# Side-chain replacements in a minibinder against GTP pyrophosphokinase

The starting design is a helical minibinder of 91 residues, modelled against a GTP pyrophosphokinase from Pseudomonadota. The target sequence may represent just one domain of the enzyme.

Target: MILKVTTLEERIIAVLHDVVEDCDISLDELREEGFSETVLTAIEAVTKVPGESSEDFIARAAQNPIGRVVKLAELEENSDLSRIAQPSWEDLERVEKYRRAIGVLH

Starting design: PHFTAAERAARALRRRLAARLVRLARQLLDVTPGQRRGLVSRFFDAVRAVRRFMPPDSIIRNPADRSLSIYQDHFAGDPELAARLRQVARE

Predicted structure:
Amino acid sequence: MILKVTTLEERIIAVLHDVVEDCDISLDELREEGFSETVLTAIEAVTKVPGESSEDFIARAAQNPIGRVVKLAELEENSDLSRIAQPSWEDLERVEKYRRAIGVLH
Amino acid sequence: PHFTAAERAARALRRRLAARLVRLARQLLDVTPGQRRGLVSRFFDAVRAVRRFMPPDSIIRNPADRSLSIYQDHFAGDPELAARLRQVARE
Repeated sequence: MILKVTTLEERIIAVLHDVVEDCDISLDELREEGFSETVLTAIEAVTKVPGESSEDFIARAAQNPIGRVVKLAELEENSDLSRIAQPSWEDLERVEKYRRAIGVLH
Repeated sequence: PHFTAAERAARALRRRLAARLVRLARQLLDVTPGQRRGLVSRFFDAVRAVRRFMPPDSIIRNPADRSLSIYQDHFAGDPELAARLRQVARE
């Protein structure tokens, strides 16, 4: 709902964080391509650091205006229990965790 | 864990395809809205090309996953872009 009001920059940052996480391309390589520090800081904010708790990650992402929007989009999509035909206890616990994180981000 | 020769080749190809995606993203941020249409199409073609090399649990590879949903929602205000995103998600 609120996630349908986003900029092209926010949408690109969402794609690029997966590239950093999974494609063996570093933030330094993005810097070499000429992405601004504003963009690089936002990508870093939405890229989980190893060992970081989910709550710490969400709080860090929330401090970045772009990261906040991207993370809300992710969490709202993942809180939709209607996508799960037979939710398990683990699914319900996960969705409750996501709903708490959404509360922090608002 | 050890990677086979086939896995090493796939990871190298993924990295090359992702690098092209990065260059297109960089260019896309520099153009005016009137100049975007062909570049956006090439950007989503590059997303599609890297998607098949992502790990099975990657959010880009799973159409019901967070990342692809974010793409679809974020681009919903432009029907051409939304259609391209849906096609990339279907592969």

All structures and changes in binding described here come from computation, and none has been checked by experiment.

Helix 1 of the binder supplies most of the interface. Its R11, R14 and R15 face an acidic stretch of the target containing D22, D24 and E29. Further along, binder A18, L21, V22, L28 and L29 cover a hydrophobic surface that includes target L8, I12, V15, V19, L30 and F35, while binder R26 reaches the target loop at G34. Helix 2, helix 3 and the loop between them add further contacts.

Every replacement is in the binder, and each variant is built from and compared with the best design so far.

## L21F+A64W

L21 in helix 1 rests against target V15, and A64 in helix 3 grazes target E77 and R83. With both replaced, predicted affinity is lower.

F21 reaches target V15, L16 and V19, and W64 also meets V19. However, the binder shifts, separating its M54 from target C23 and its I60 from target D18. Accommodating the larger rings may cost more than their new contacts return.

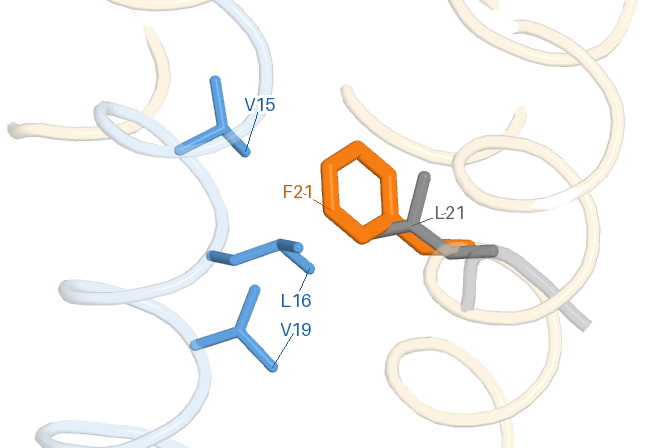
L21F beside target V15, L16 and V19, with the old side chain in gray, the new one in orange and target residues in blue. In every panel, a dashed line is a polar contact in that particular model; some don't hold up in repeat predictions, and the text doesn't count them.

## L28I+I59V

L28 in helix 1 touches target L8 and I12, while I59 in helix 3 lies against target D18. The pair is predicted to be harmless but brings no gain, so it is not kept.

Both new residues keep the same partners, and the V59 backbone forms a hydrogen bond to target D18. These conservative replacements probably preserve much the same packing.

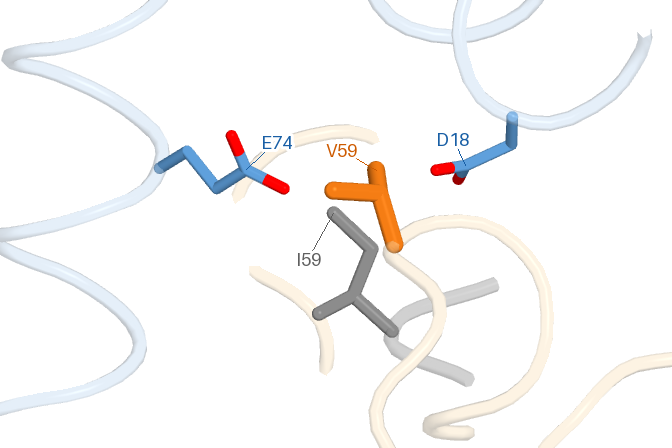
I59V with target D18 and E74, the old binder superimposed on the new pose.

## R15W+R23W

Both arginines belong to helix 1. R15 forms a salt bridge with target E29, hydrogen-bonds to the target backbone at D24 and touches target I25, whereas R23 only brushes target E33. The two tryptophans are expected to reduce affinity greatly.

No reliable bound arrangement emerges. Tryptophan lacks the charge and flexible reach that suit this acidic surface. Losing the richer interactions of R15 is a plausible cause, although either replacement could contribute.

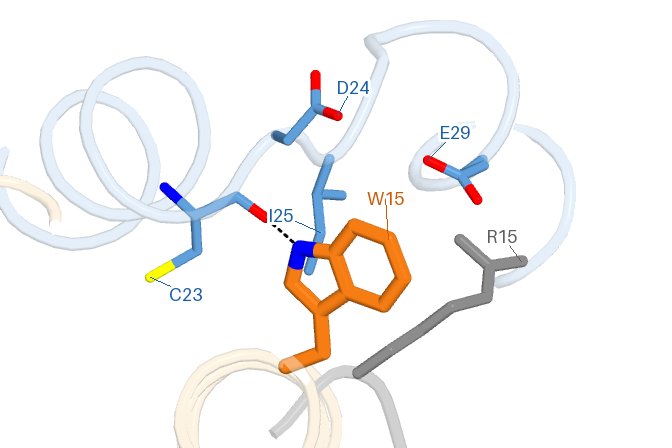
R15W with target C23, D24, I25 and E29.

## R36V

R36 in helix 2 makes only glancing contact with target L8. Valine here is predicted to be harmful.

V36 has no consistent partner on the target, and binder I70 gains a backbone hydrogen bond to target R11. These contacts do not explain the decline.

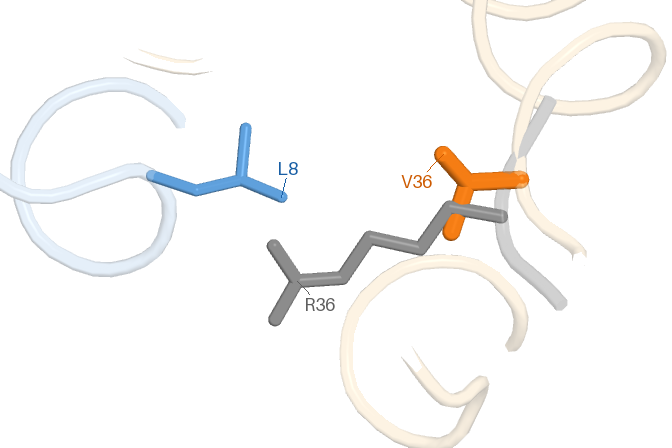
R36V with target L8.

## R15M+A64V

This variant alters R15, which engages target D24, I25 and E29, and A64, which skims target E77 and R83. Predicted affinity is much lower.

M15 scarcely reaches target C23, V64 makes no lasting contact, and binder R14 loses its hydrogen bond to the backbone of target D22. Methionine is long and flexible but cannot reproduce arginine's polar interactions, which may be the weakness it shares with tryptophan.

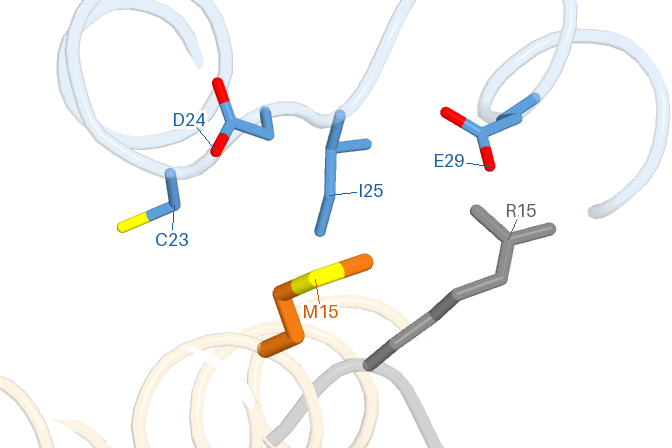
R15M with target C23, D24, I25 and E29.

## R26P+L29V

In helix 1, R26 hydrogen-bonds to the target backbone at E33 and G34 and leans on target F35. L29 sits against target E9, I12 and F35. Together, the replacements are predicted to be very harmful.

The binder can no longer be placed with confidence. Proline lacks the backbone NH needed for helical hydrogen bonding and may distort helix 1, while valine has less reach than leucine. Their effects cannot be separated here.

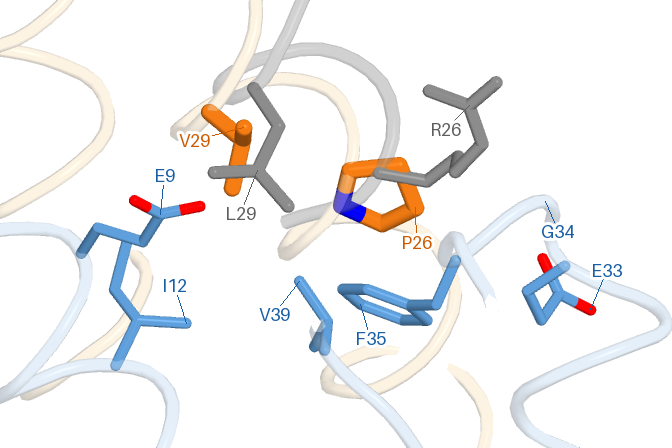
R26P+L29V with target E9, I12, E33, G34, F35 and V39.

## R26L

Here R26, with its hydrogen bonds to the backbone of target E33 and G34, is replaced alone. Leucine is expected to reduce affinity.

L26 still touches target E33 and F35, but the hydrogen bonds disappear and the binder sits differently. Nonpolar contact at this position apparently does not make up for arginine's hold on the backbone.

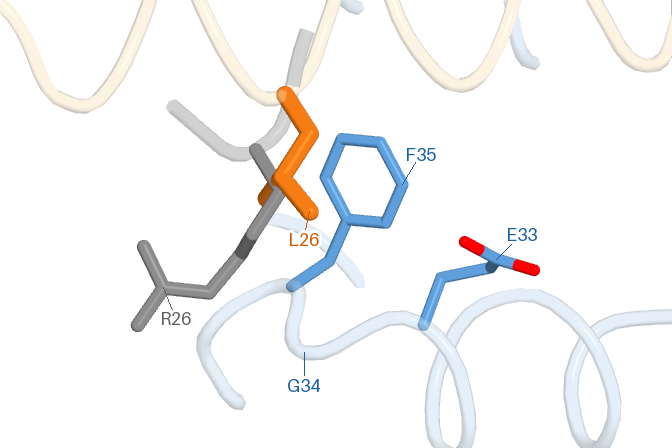
R26L with target E33, G34 and F35.

## A64L

A64 lies at the fringe of the interface, just within reach of target E77 and R83. With leucine, predicted affinity is essentially unchanged, and the starting design remains the best design so far.

L64 finds no stable partner on the target. This tolerance suggests that the large loss with R15M+A64V owes more to position 15, though valine need not behave like leucine in a helix.

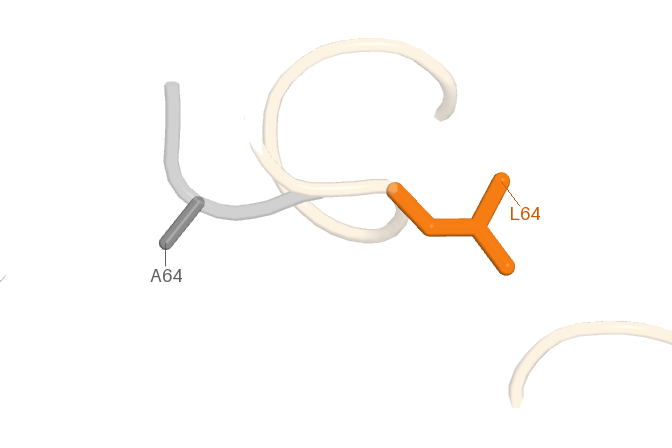
A64L, the old binder superimposed on the new pose, with no target residue near enough to draw.

## V22H

V22 in helix 1 nestles against target L30, E33 and F35. Histidine is expected to reduce affinity sharply.

The modelled complex has no dependable arrangement. A likely reason is that a larger, polar ring fits poorly on this mostly hydrophobic patch, where its nitrogens could be buried without hydrogen-bonding partners.

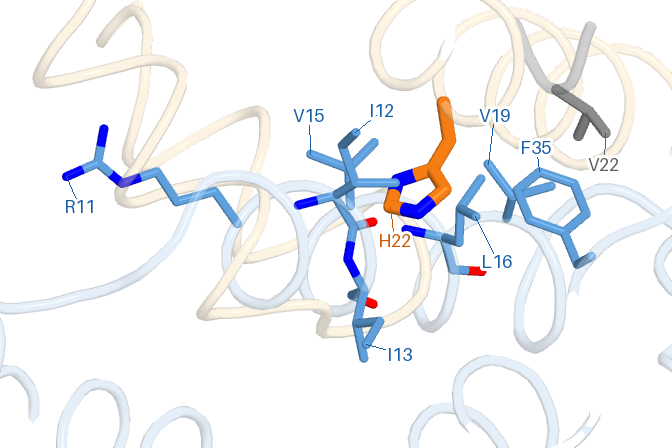
V22H, superimposed on the earlier design's pose, with target residues including I12, V15, L16, V19 and F35.

## R14T+S67A

R14 in helix 1 hydrogen-bonds to the backbone of target D22 and touches target C23. S67 in helix 3 has no persistent target contact. The combination is predicted to be harmless, without an advantage to carry forward.

T14 retains the contact with target C23 but not the hydrogen bond, and A67 stays unengaged. That bond therefore seems dispensable, at least in this pairing.

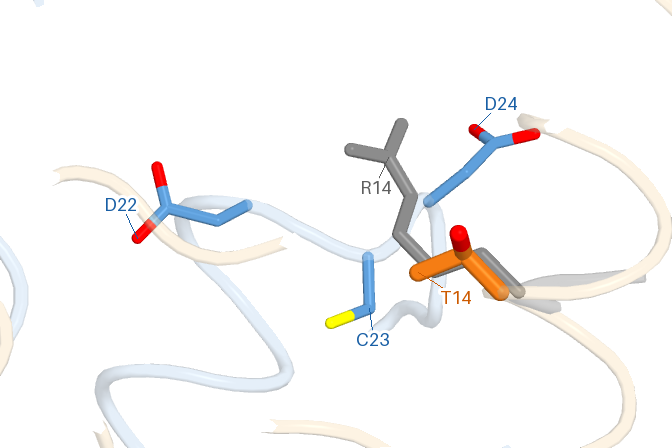
R14T with target D22, C23 and D24.

## F43L+I70F

F43 in helix 2 presses on target V15, while I70 in helix 3 has no regular partner on the target. This variant has lower predicted affinity.

Neither new side chain holds a target contact, and the binder shifts. Loss of the F43 ring may remove useful packing, or the added bulk at position 70 may disturb the binder's own helices.

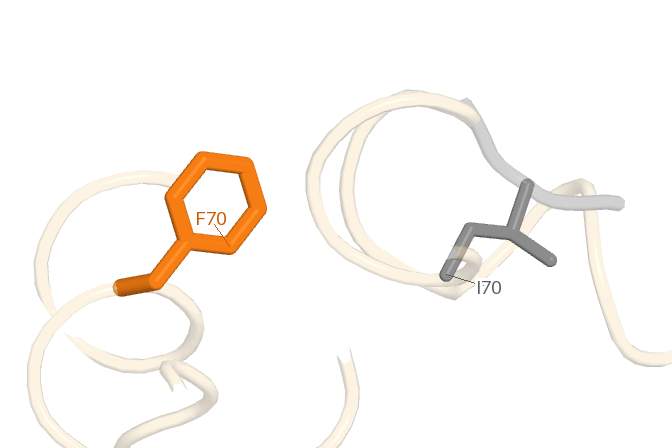
I70F, the old binder superimposed on the new pose, with no target residue in drawing range.

## A19L+P63A

A19 in helix 1 just reaches target I25, and P63 in helix 3 has no sustained target contact. The pair is expected to enhance affinity, and this variant becomes the best design so far.

L19 now settles against target I25, and binder R23 gains a salt bridge with target E33. A63 remains unengaged. Leucine probably buries more nonpolar surface, while removing proline may steady helix 3, so neither can take sole credit.

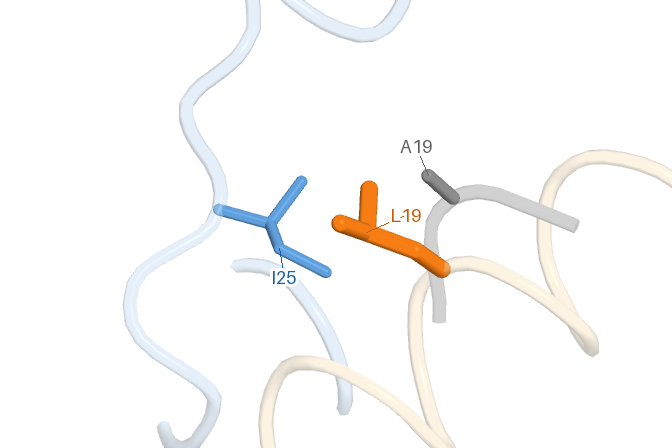
A19L with target I25.

## L19F+R36E

In the design carrying A19L+P63A, L19 contacts target I25 and R36 contacts target L8. Replacing both leaves predicted affinity about the same, and neither replacement is retained.

F19 spreads across target I25, E29 and E33. Meanwhile the binder shifts, and its residues 36 and 75 lose touch with target L8. Gains and losses may cancel, so the result does not show that R36E would be harmless alone.

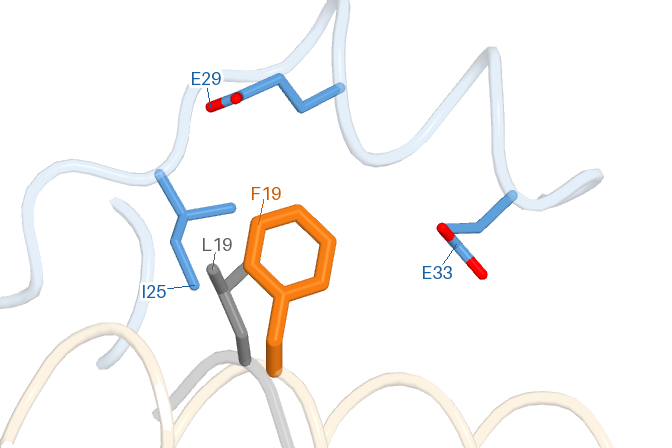
L19F with target I25, E29 and E33.

## A46V

A46 sits in helix 2 and makes no consistent contact with the target. Valine is predicted to be helpful, and it joins A19L+P63A in the best design so far.

V46 does not engage the target either, but the binder moves. Its R14 gains a salt bridge with target D22, its A25 meets target I12 and its L29 meets target L8. In exchange, binder A18, L21 and V22 lose contact with target V19, V15 and E33, respectively. The benefit appears indirect, perhaps arising from altered packing between the binder's helices.

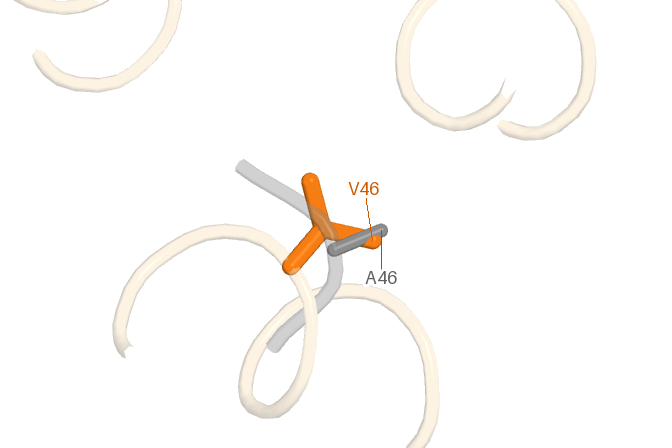
A46V, the old binder superimposed on the new pose, with no target residue near enough to draw.

## A25L+R26Y

In helix 1, A25 now touches target I12 and L16. R26 lies against target G34 and F35 and hydrogen-bonds to the backbone of that glycine. Predicted affinity is about the same with this pair, which is not adopted.

L25 adds a contact with target V15. Y26 rests on target F35 and V39 and hydrogen-bonds to the backbone of target S36. Elsewhere, binder R14 gains a salt bridge with target D24, while binder L29 leaves target F35. Tyrosine may stand in for arginine by combining packing with a hydrogen bond, although L25 could also be offsetting a loss.

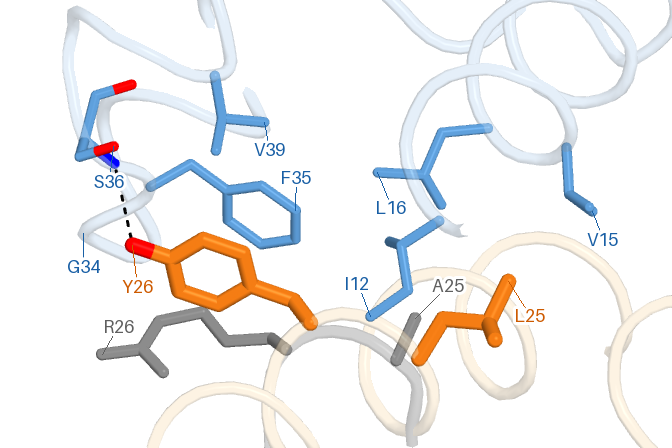
A25L+R26Y with target I12, V15, L16, G34, F35, S36 and V39.

## V22I+R26T

V22 contacts target L30 and F35, and R26 holds the target loop at G34 and F35. These replacements are predicted to be harmful.

I22 additionally reaches target L16, while T26 touches target F35 and V39 without a hydrogen bond to the backbone. Some new contacts form elsewhere, but binder A25, L28 and L29 part from target I12, L8 and F35, respectively. Threonine may be too short to bond with the loop, or isoleucine may displace this part of the helix.

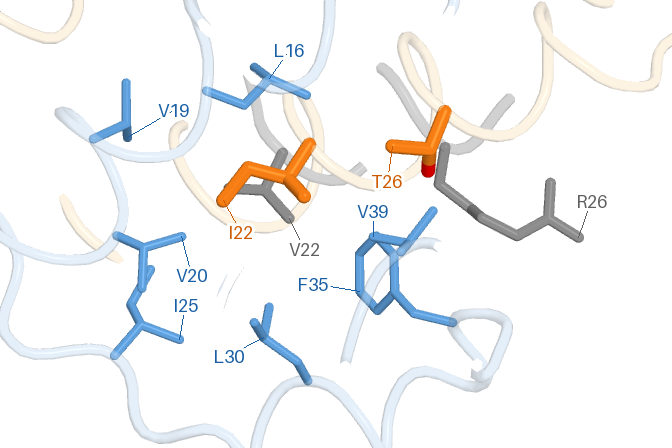
V22I+R26T with target L16, V19, V20, I25, L30, F35 and V39.

## A19L+A46V+P63A

The best design overall carries A19L+A46V+P63A. Its predicted affinity is much higher than that of the starting design, and its interface is modelled with confidence.

Final design: PHFTAAERAARALRRRLALRLVRLARQLLDVTPGQRRGLVSRFFDVVRAVRRFMPPDSIIRNAADRSLSIYQDHFAGDPELAARLRQVARE

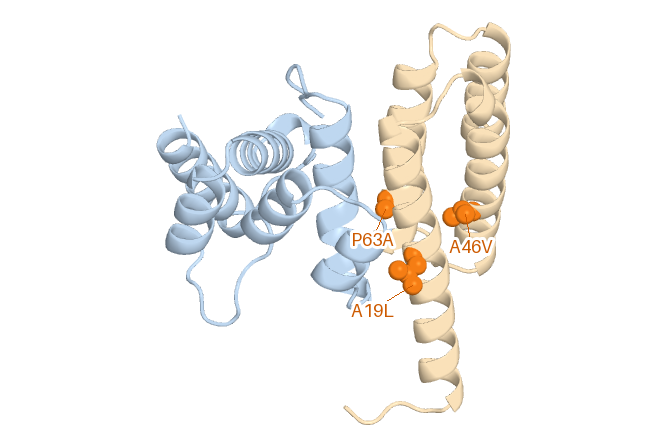
The whole final complex, with the target in pale blue, the binder in pale orange and the side chains of A19L+A46V+P63A as orange spheres.

## What this target wants from a binder

The predictions favor a helix that offers positive charge to the target's acidic residues and nonpolar side chains to the neighboring hydrophobic surface. In the final model, binder R11, R14, R15 and R23 form salt bridges with target D24, D22, E29 and E33, respectively. R15, which also hydrogen-bonds to the target backbone, looks especially worth keeping, although it is only ever replaced alongside another residue. R14 appears more forgiving. From helix 3, binder R66 and D73 add salt bridges with target D18 and R11.

For packing, the models favor a compact hydrophobic residue at binder position 22, against target L30 and F35, and aliphatic residues at 28 and 29, around target L8 and I12. Leucine at binder position 19 suits target I25. Binder position 26 seems to need a side chain that both lies on target F35 and hydrogen-bonds to the nearby backbone, as arginine and tyrosine do. Away from the contact surface, binder V46 is favored, and A63 accompanies L19 in a predicted gain.

The predictions argue against removing the charge at binder position 15, putting histidine at 22, proline or leucine at 26, or valine at 36. They also give little support to adding bulk simply to make more contacts, since a larger side chain can shift the binder and undo packing elsewhere.